The starting design was a 73-residue minibinder that laid two helices against a hydrolase from Agrobacterium rubi. All structures and outcomes here were computed rather than measured, so every effect on binding is a prediction.

Target sequence: MTSKIIFIDIDGVLFPVKDHVTPGNAVLLAERQSGFLDGLRFKPEAVALVVKLAELSGAKLVLSSNWRRIWGSDADGLMRKLVAEGLPAELWHVDWYLPVLGLKPRKFDEIADWIGDHSPCRALIIDDDPILRGKIQNIGIVVTDEYHGFGFQDYRAACEYFGIEVSA

Starting binder sequence: MKLDERTEEQKEALREFLRKLYRYFKKYLRELEAKIKRSSSSDDDSSSNKKELEILYKFYREVLEKFRRRFKN

In silico complex, binder last:
Amino acid sequence: MTSKIIFIDIDGVLFPVKDHVTPGNAVLLAERQSGFLDGLRFKPEAVALVVKLAELSGAKLVLSSNWRRIWGSDADGLMRKLVAEGLPAELWHVDWYLPVLGLKPRKFDEIADWIGDHSPCRALIIDDDPILRGKIQNIGIVVTDEYHGFGFQDYRAACEYFGIEVSA
Amino acid sequence: MKLDERTEEQKEALREFLRKLYRYFKKYLRELEAKIKRSSSSDDDSSSNKKELEILYKFYREVLEKFRRRFKN
């Protein structure tokens, strides 16, 4: 049996630039009172599309975001944030909290190591960084626009990767 | 999440995140300013639309000033 996996980013995907400048988020980012990161609102449309994709594909989510570097060992706190934004806990893989390798961000190495530990799997990366294309063999990638995030065209591409028919 | 319990690496990651956001807010504020200037130059300009842009500009200017004040730490 081959597991289906989605490596999901936050910045530029679930929390794109357009959502940084909503009035509510802008105030939180400007004031930065204790716990302000928990109050930031992701793009609801992007979250809803990722949830739908995970439900239809049967894929499990693995977090590849650099938010892991901010939250560090507090995986439970970050999971509570993700659930609060509308990504139910059951959609996440048991090993959803992708380990950070070393002191610098090494996202494609981290993803490759995860795949090596969980082979065989059919995996898709959803990320706004186009440099990830071709860095990891035999893996799909959907590159989002960092300003708008994960949208319907990205959702269609991801569905196509998993062989899911999307009706107009 | 509380800053007083983070490691130095986590604090630096947070600073990198905030630095990037600060640049986006500056860019957005400049875009609003340009829209206001275009609205002022239009012969068929709606004063209601220009006033809405000016309200947004003032709001985000205050956001940016607060952001800059707290950015050092």

On the binder's first helix, Q10 hydrogen-bonded to the backbone of target I70 and W71, F17 lay against target D11, W67 and I70, and Y24 hydrogen-bonded to target E146. Binder L21, F25 and Y28, with F59, Y60 and V63 from the second helix, covered the target's largely nonpolar stretch from H20 to A30. Binder F67 and R70 met target R32.

The first mutant changed M to Q at position 1 and F to K at position 17, and was predicted to be strongly deleterious. It could not be placed reliably on the target. Binder M1 had touched target W71, and F17 had rested against target W67 and I70, so polar replacements may have cost nonpolar contact at either site.

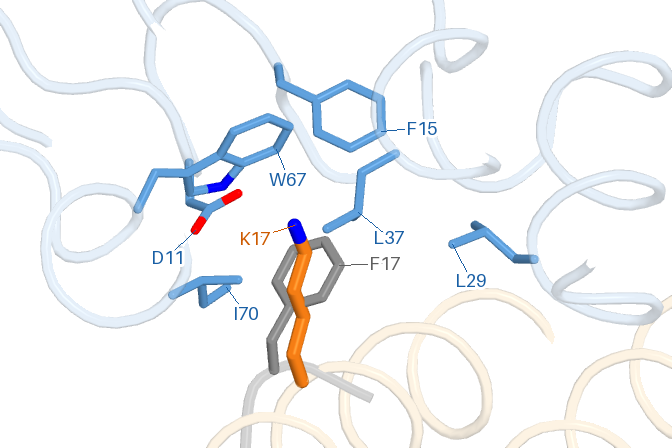
F to K at position 17, with the mutant laid onto the earlier pose, showing the old side chain in gray, the new in orange, and target residues including D11, W67 and I70 in blue. Here and below, any dashes link polar atoms that lie close in one sampled model; the text counts only contacts that most of the models share.

Next came M to F at position 1, E to R at 9, A to P at 13 and F to Y at 25. The predicted effect was strongly negative, and no dependable binding mode emerged. Binder A13 had sat within the first helix against target R69 and I70, where proline could distort the backbone, though the other substitutions may have contributed.

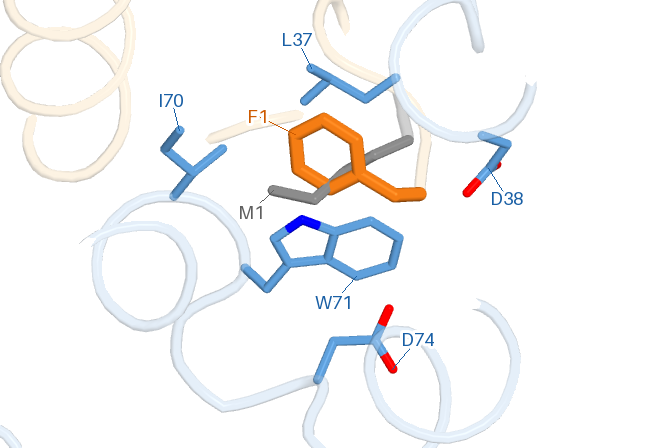
M to F at position 1, near target D38, I70 and W71.

Changing F to W at position 17, F to I at 59 and R to N at 70 was predicted to be neutral. Binder W17 hydrogen-bonded to target D11 and extended its reach to target F15, L29, F36, L37 and L40. However, binder I59 lost the phenylalanine's contact with target P23 and V27, and N70 traded target E31 for A30. Gains and losses may have cancelled.

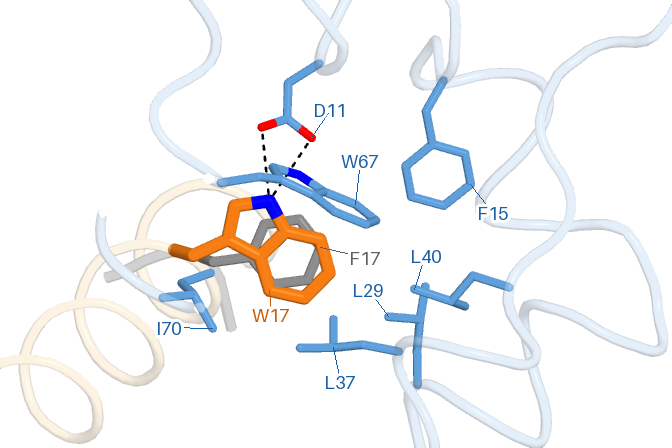
F to W at position 17, among target D11, L29, L37, W67 and I70.

A mutant with R to Y at position 6, L to V at 14 and F to L at 59 was expected to reduce affinity. Binder V14 still touched target I70, and position 6 remained marginal. Binder L59 no longer reached target P23 and V27, while Q10 lost some contact around target I70 and G72. The shorter side chains plausibly covered less surface.

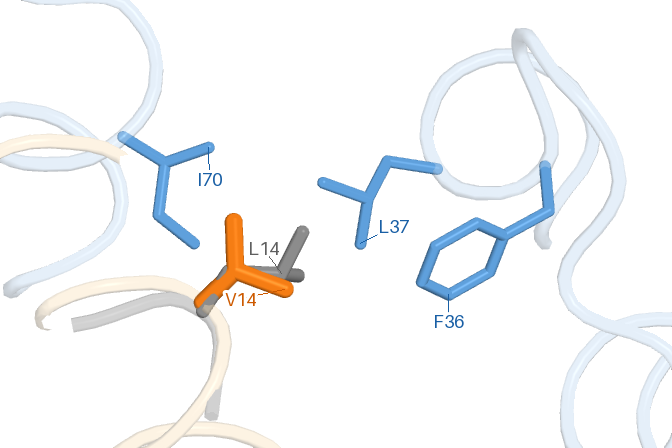
L to V at position 14, beside target F36, L37 and I70.

Substituting Q to W at position 10, A to F at 13, F to V at 17 and F to Y at 71 was predicted to weaken binding sharply. The modelled placement was unreliable. Large rings at binder positions 10 and 13 could have crowded the target around I70, while valine removed the ring that had met target W67.

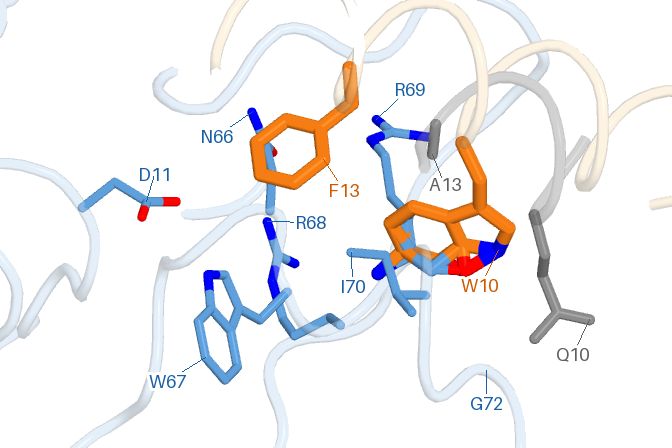
Q to W at position 10 and A to F at position 13, near target R69, I70 and G72.

Y to L at position 28 with F to W at position 67 was predicted to be harmless, though without benefit. Binder L28 kept the tyrosine's contact with target V21, and the ring at binder position 67 moved from target R32 to L29 and A30. Both sites apparently tolerated another sizeable hydrophobic residue.

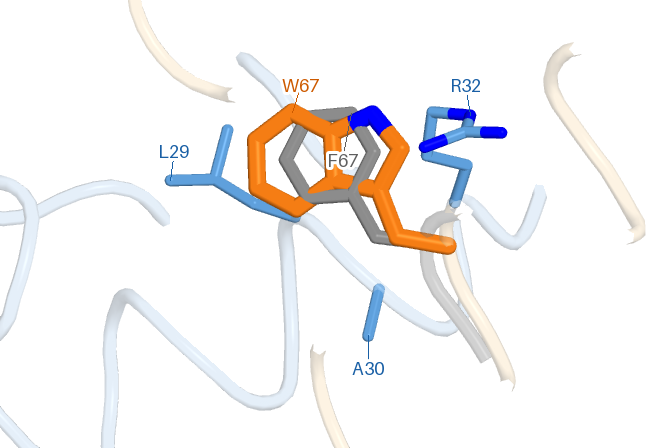
F to W at position 67, beside target L29, A30 and R32.

For M to L at position 1, R to N at 6, Q to L at 10 and V to Y at 63, the predicted effect was very harmful. No trustworthy complex was obtained. Leucine could not make the side-chain hydrogen bonds of binder Q10, and tyrosine put a hydroxyl where binder V63 had met target A26 and A30. Either might have mattered.

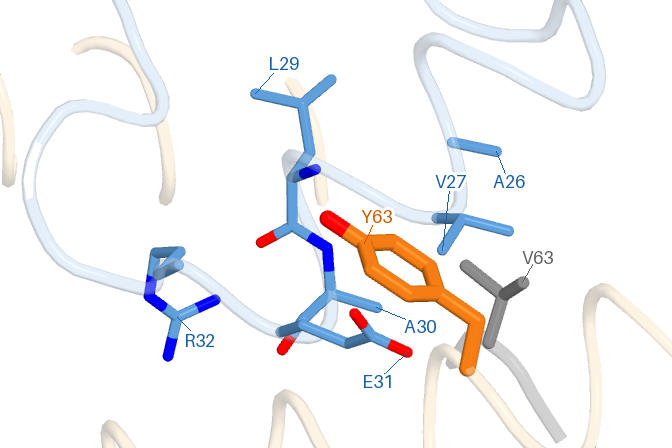
V to Y at position 63, with the mutant laid onto the earlier pose, near target A26, L29 and A30.

The next mutant carried L to I at position 18, L to Y at 21, F to K at 25 and Y to I at 60. It was expected to reduce affinity greatly, and its position on the target was uncertain. Binder F25 had covered target V21, A26 and L29, a patch presumably ill suited to lysine. Isoleucine also could not reproduce the hydrogen bond from binder Y60 to the backbone of target V21.

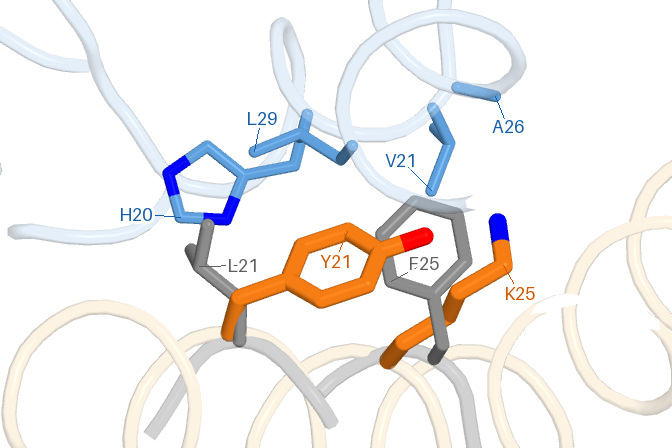
F to K at position 25 and L to Y at position 21, facing target H20, V21, A26 and L29.

F to W at position 17, Y to R at 24 and V to F at 63 were together predicted to strengthen binding. Binder W17 again hydrogen-bonded to target D11 and spread across target L29, F36, L37, W67 and I70, an indole suiting a hydrophobic pocket with one acidic residue. Binder R24 replaced the tyrosine's hydrogen bond with salt bridges to target D128 and E146, and binder K27 also paired with E146. Binder F63 covered target V21, A26 and L29, taking over surface that F25 left. The credit could not be divided, and all three were carried forward in what became the best design so far.

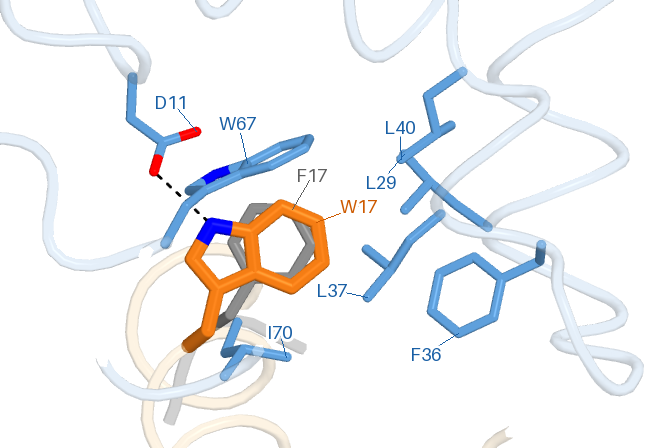
F to W at position 17, surrounded by target D11, L29, F36, L37, W67 and I70.

On that background, M to L at position 1, K to D at 2, Y to H at 28 and R to N at 70 had a neutral predicted effect and were not kept. Binder H28 stayed against target Y147, added contact with target V17 and hydrogen-bonded to target E146. Binder N70 again exchanged target E31 for A30, and the two terminal residues made no lasting contact.

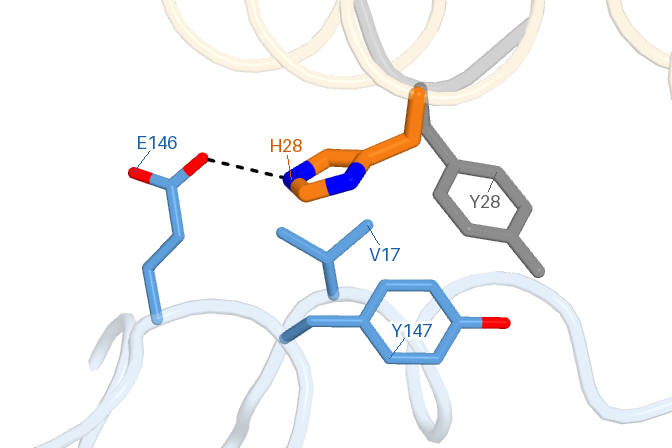
Y to H at position 28, near target V17, E146 and Y147.

Changing Q to N at position 10, E to R at 16 and F to Y at 63 was predicted to be deleterious. The shorter binder N10 bonded to the backbone of target R69 instead of I70 and W71. Charge reversal at binder position 16 removed a salt bridge with target R69. Binder Y63 kept target A26 but lost V21 and L29, suggesting that a hydroxyl fitted this patch poorly.

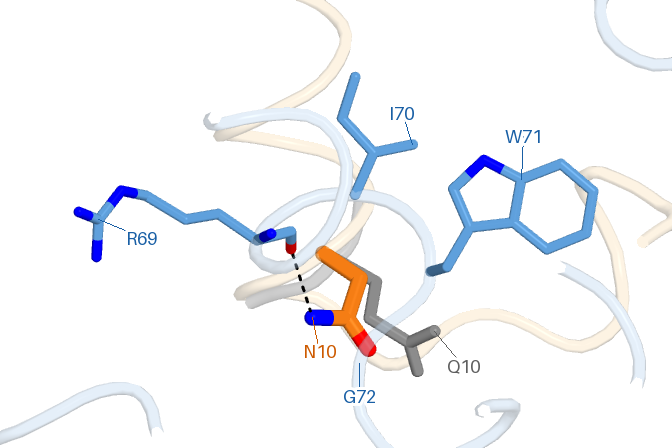
Q to N at position 10, beside target R69, I70, W71 and G72.

M to L at position 1, L to T at 3, R to K at 30 and Y to F at 60 were expected to enhance affinity, and this mutant became the best design so far. Binder F60 remained against target V21 but gave up a hydrogen bond to target Y147. The other three new residues had no persistent contact with the target, so the contacts did not explain the gain.

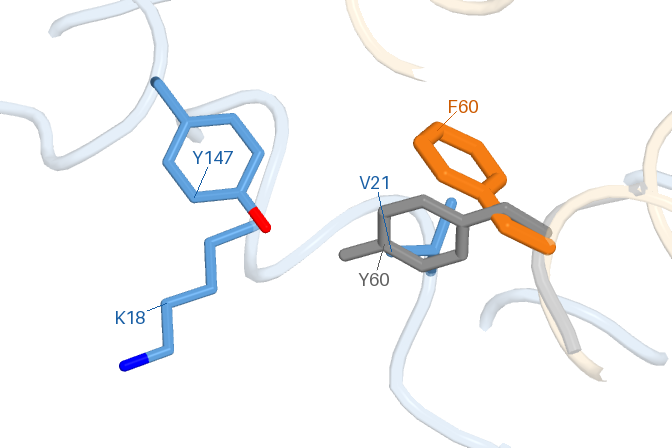
Y to F at position 60, near target K18, V21 and Y147.

The combination of R to M at position 6, W to R at 17, L to Q at 18 and Y to L at 28 was predicted to leave binding about unchanged. Binder R17 gave up target L29, F36 and L37 but still lay along W67 and I70, formed a salt bridge with D11 and hydrogen-bonded to H20. Those polar bonds, with new backbone bonds from binder L1, may have offset the losses, which included the hold of binder position 18 on target R32 and of position 28 on target E146. None of these substitutions was retained.

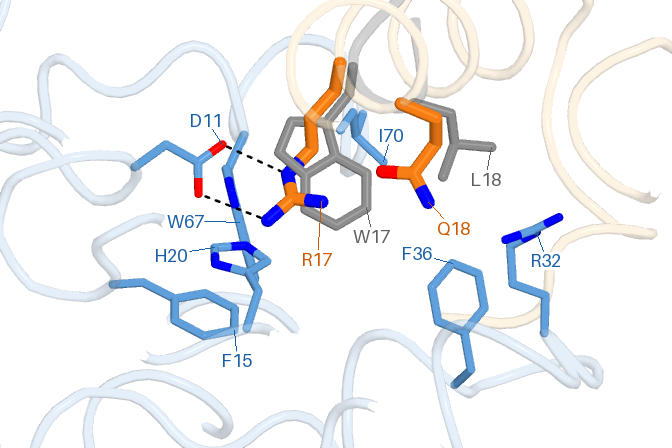
W to R at position 17 and L to Q at position 18, among target D11, H20, R32, W67 and I70.

F to G at position 67 with R to P at position 70 was predicted to be highly deleterious. Binder G67 lost target L29 and only grazed R32, while P70 lost the hydrogen bonds to target E31 and R32. Both replacements are poor helix formers, so the end of the second helix may also have loosened.

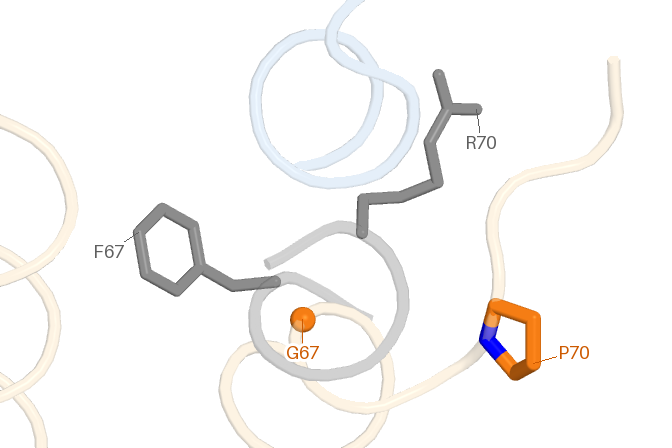
R to P at position 70 and F to G at position 67, with the old binder laid onto the new pose and no target residue near enough to draw.

With R to Q at position 6, F to I at 59, F to L at 60 and F to P at 67, the predicted effect was negative. Binder L60 lost target V21, as did the unchanged F63, and P67 fell away from target L29 and R32. Stripping rings from the second helix and inserting a proline probably compromised its fit.

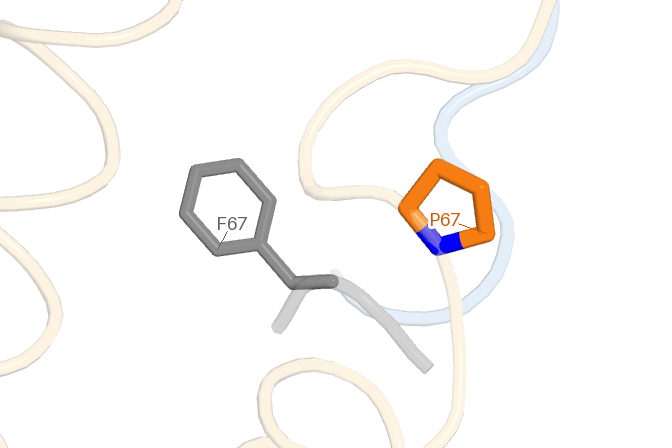
F to P at position 67, with the old binder laid onto the new pose and no target residue within drawing range.

R to L at position 6 and Y to H at position 28 were predicted to be beneficial, and both entered the best design so far. Binder H28 matched the tyrosine's contacts with target V17, E146 and Y147, including the hydrogen bond to E146, while L6 only brushed target I70. Binder L1 gained backbone hydrogen bonds to target G35 and D38. Similar gains had appeared in mutants that did not improve, so the cause remained unclear.

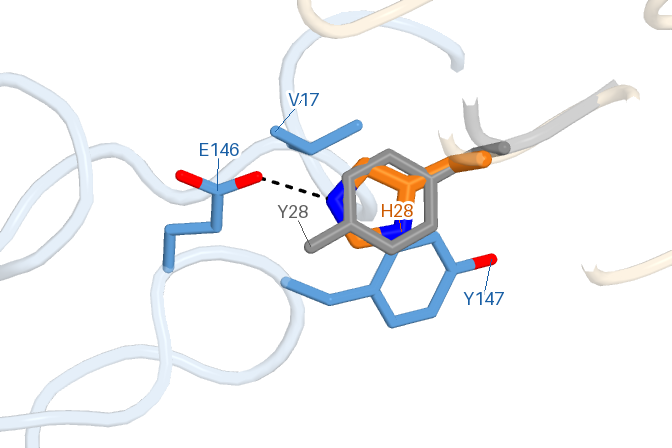
Y to H at position 28, against target V17, E146 and Y147.

Substituting W to V at position 17 and F to E at position 71 was predicted to weaken binding severely. Of the tryptophan's partners, binder V17 kept only target I70, and the hydrogen bond to target D11 disappeared. Binder L14 picked up target F36 and L37, apparently without compensating. Position 71 was marginal before and after, making the emptied pocket the likelier cause.

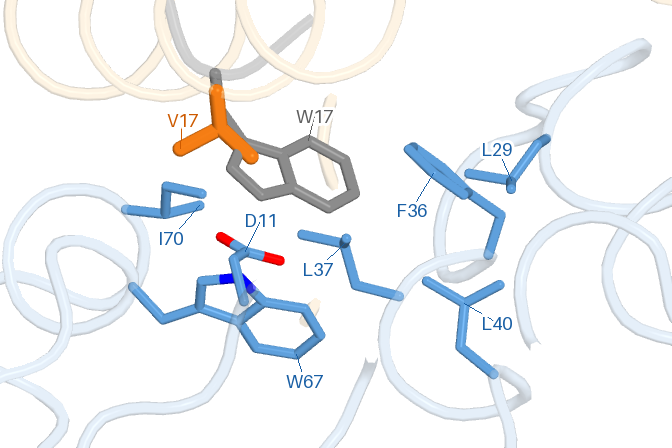
W to V at position 17, among target D11, L29, F36, L37, W67 and I70.

The best design overall carried L1, T3, L6, W17, R24, H28, K30, F60 and F63. It was predicted to bind far better than the starting design, with a confidently modelled interface.

Final binder sequence: LKTDELTEEQKEALREWLRKLYRRFKKHLKELEAKIKRSSSSDDDSSSNKKELEILYKFFREFLEKFRRRFKN

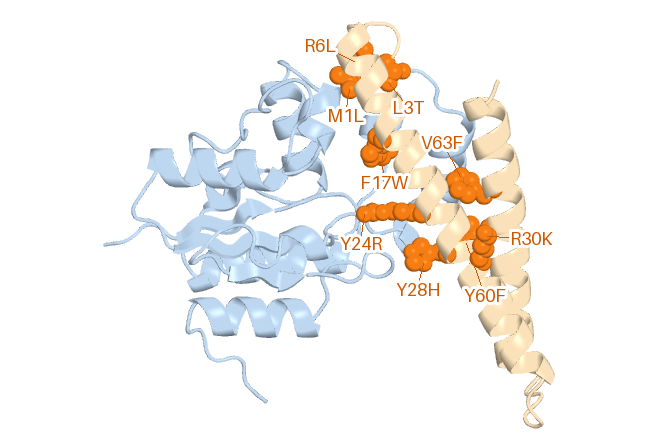
The final complex, with the target pale blue, the binder pale orange and side chains that differ from the start as orange spheres.

The predictions favored a large side chain at binder position 17 that could lie against target W67 and I70 and bond to D11. Tryptophan did this while covering the nonpolar pocket, and arginine was tolerated in one combination. They also favored glutamine at binder position 10 for the target backbone at I70 and W71, alanine at 13, and basic residues at 24 and 27 facing the acidic D128 and E146 region of the target. Phenylalanines at binder positions 25, 59, 60, 63 and 67 covered the target from V17 to R32, with histidine at 28 beside target E146 and Y147.

The predictions disfavored valine or lysine at binder position 17, replacement of Q10, tyrosine at 63, polar groups at 25, and proline or glycine in the contacting helices. Since every mutant combined several substitutions, each of these preferences remained an inference.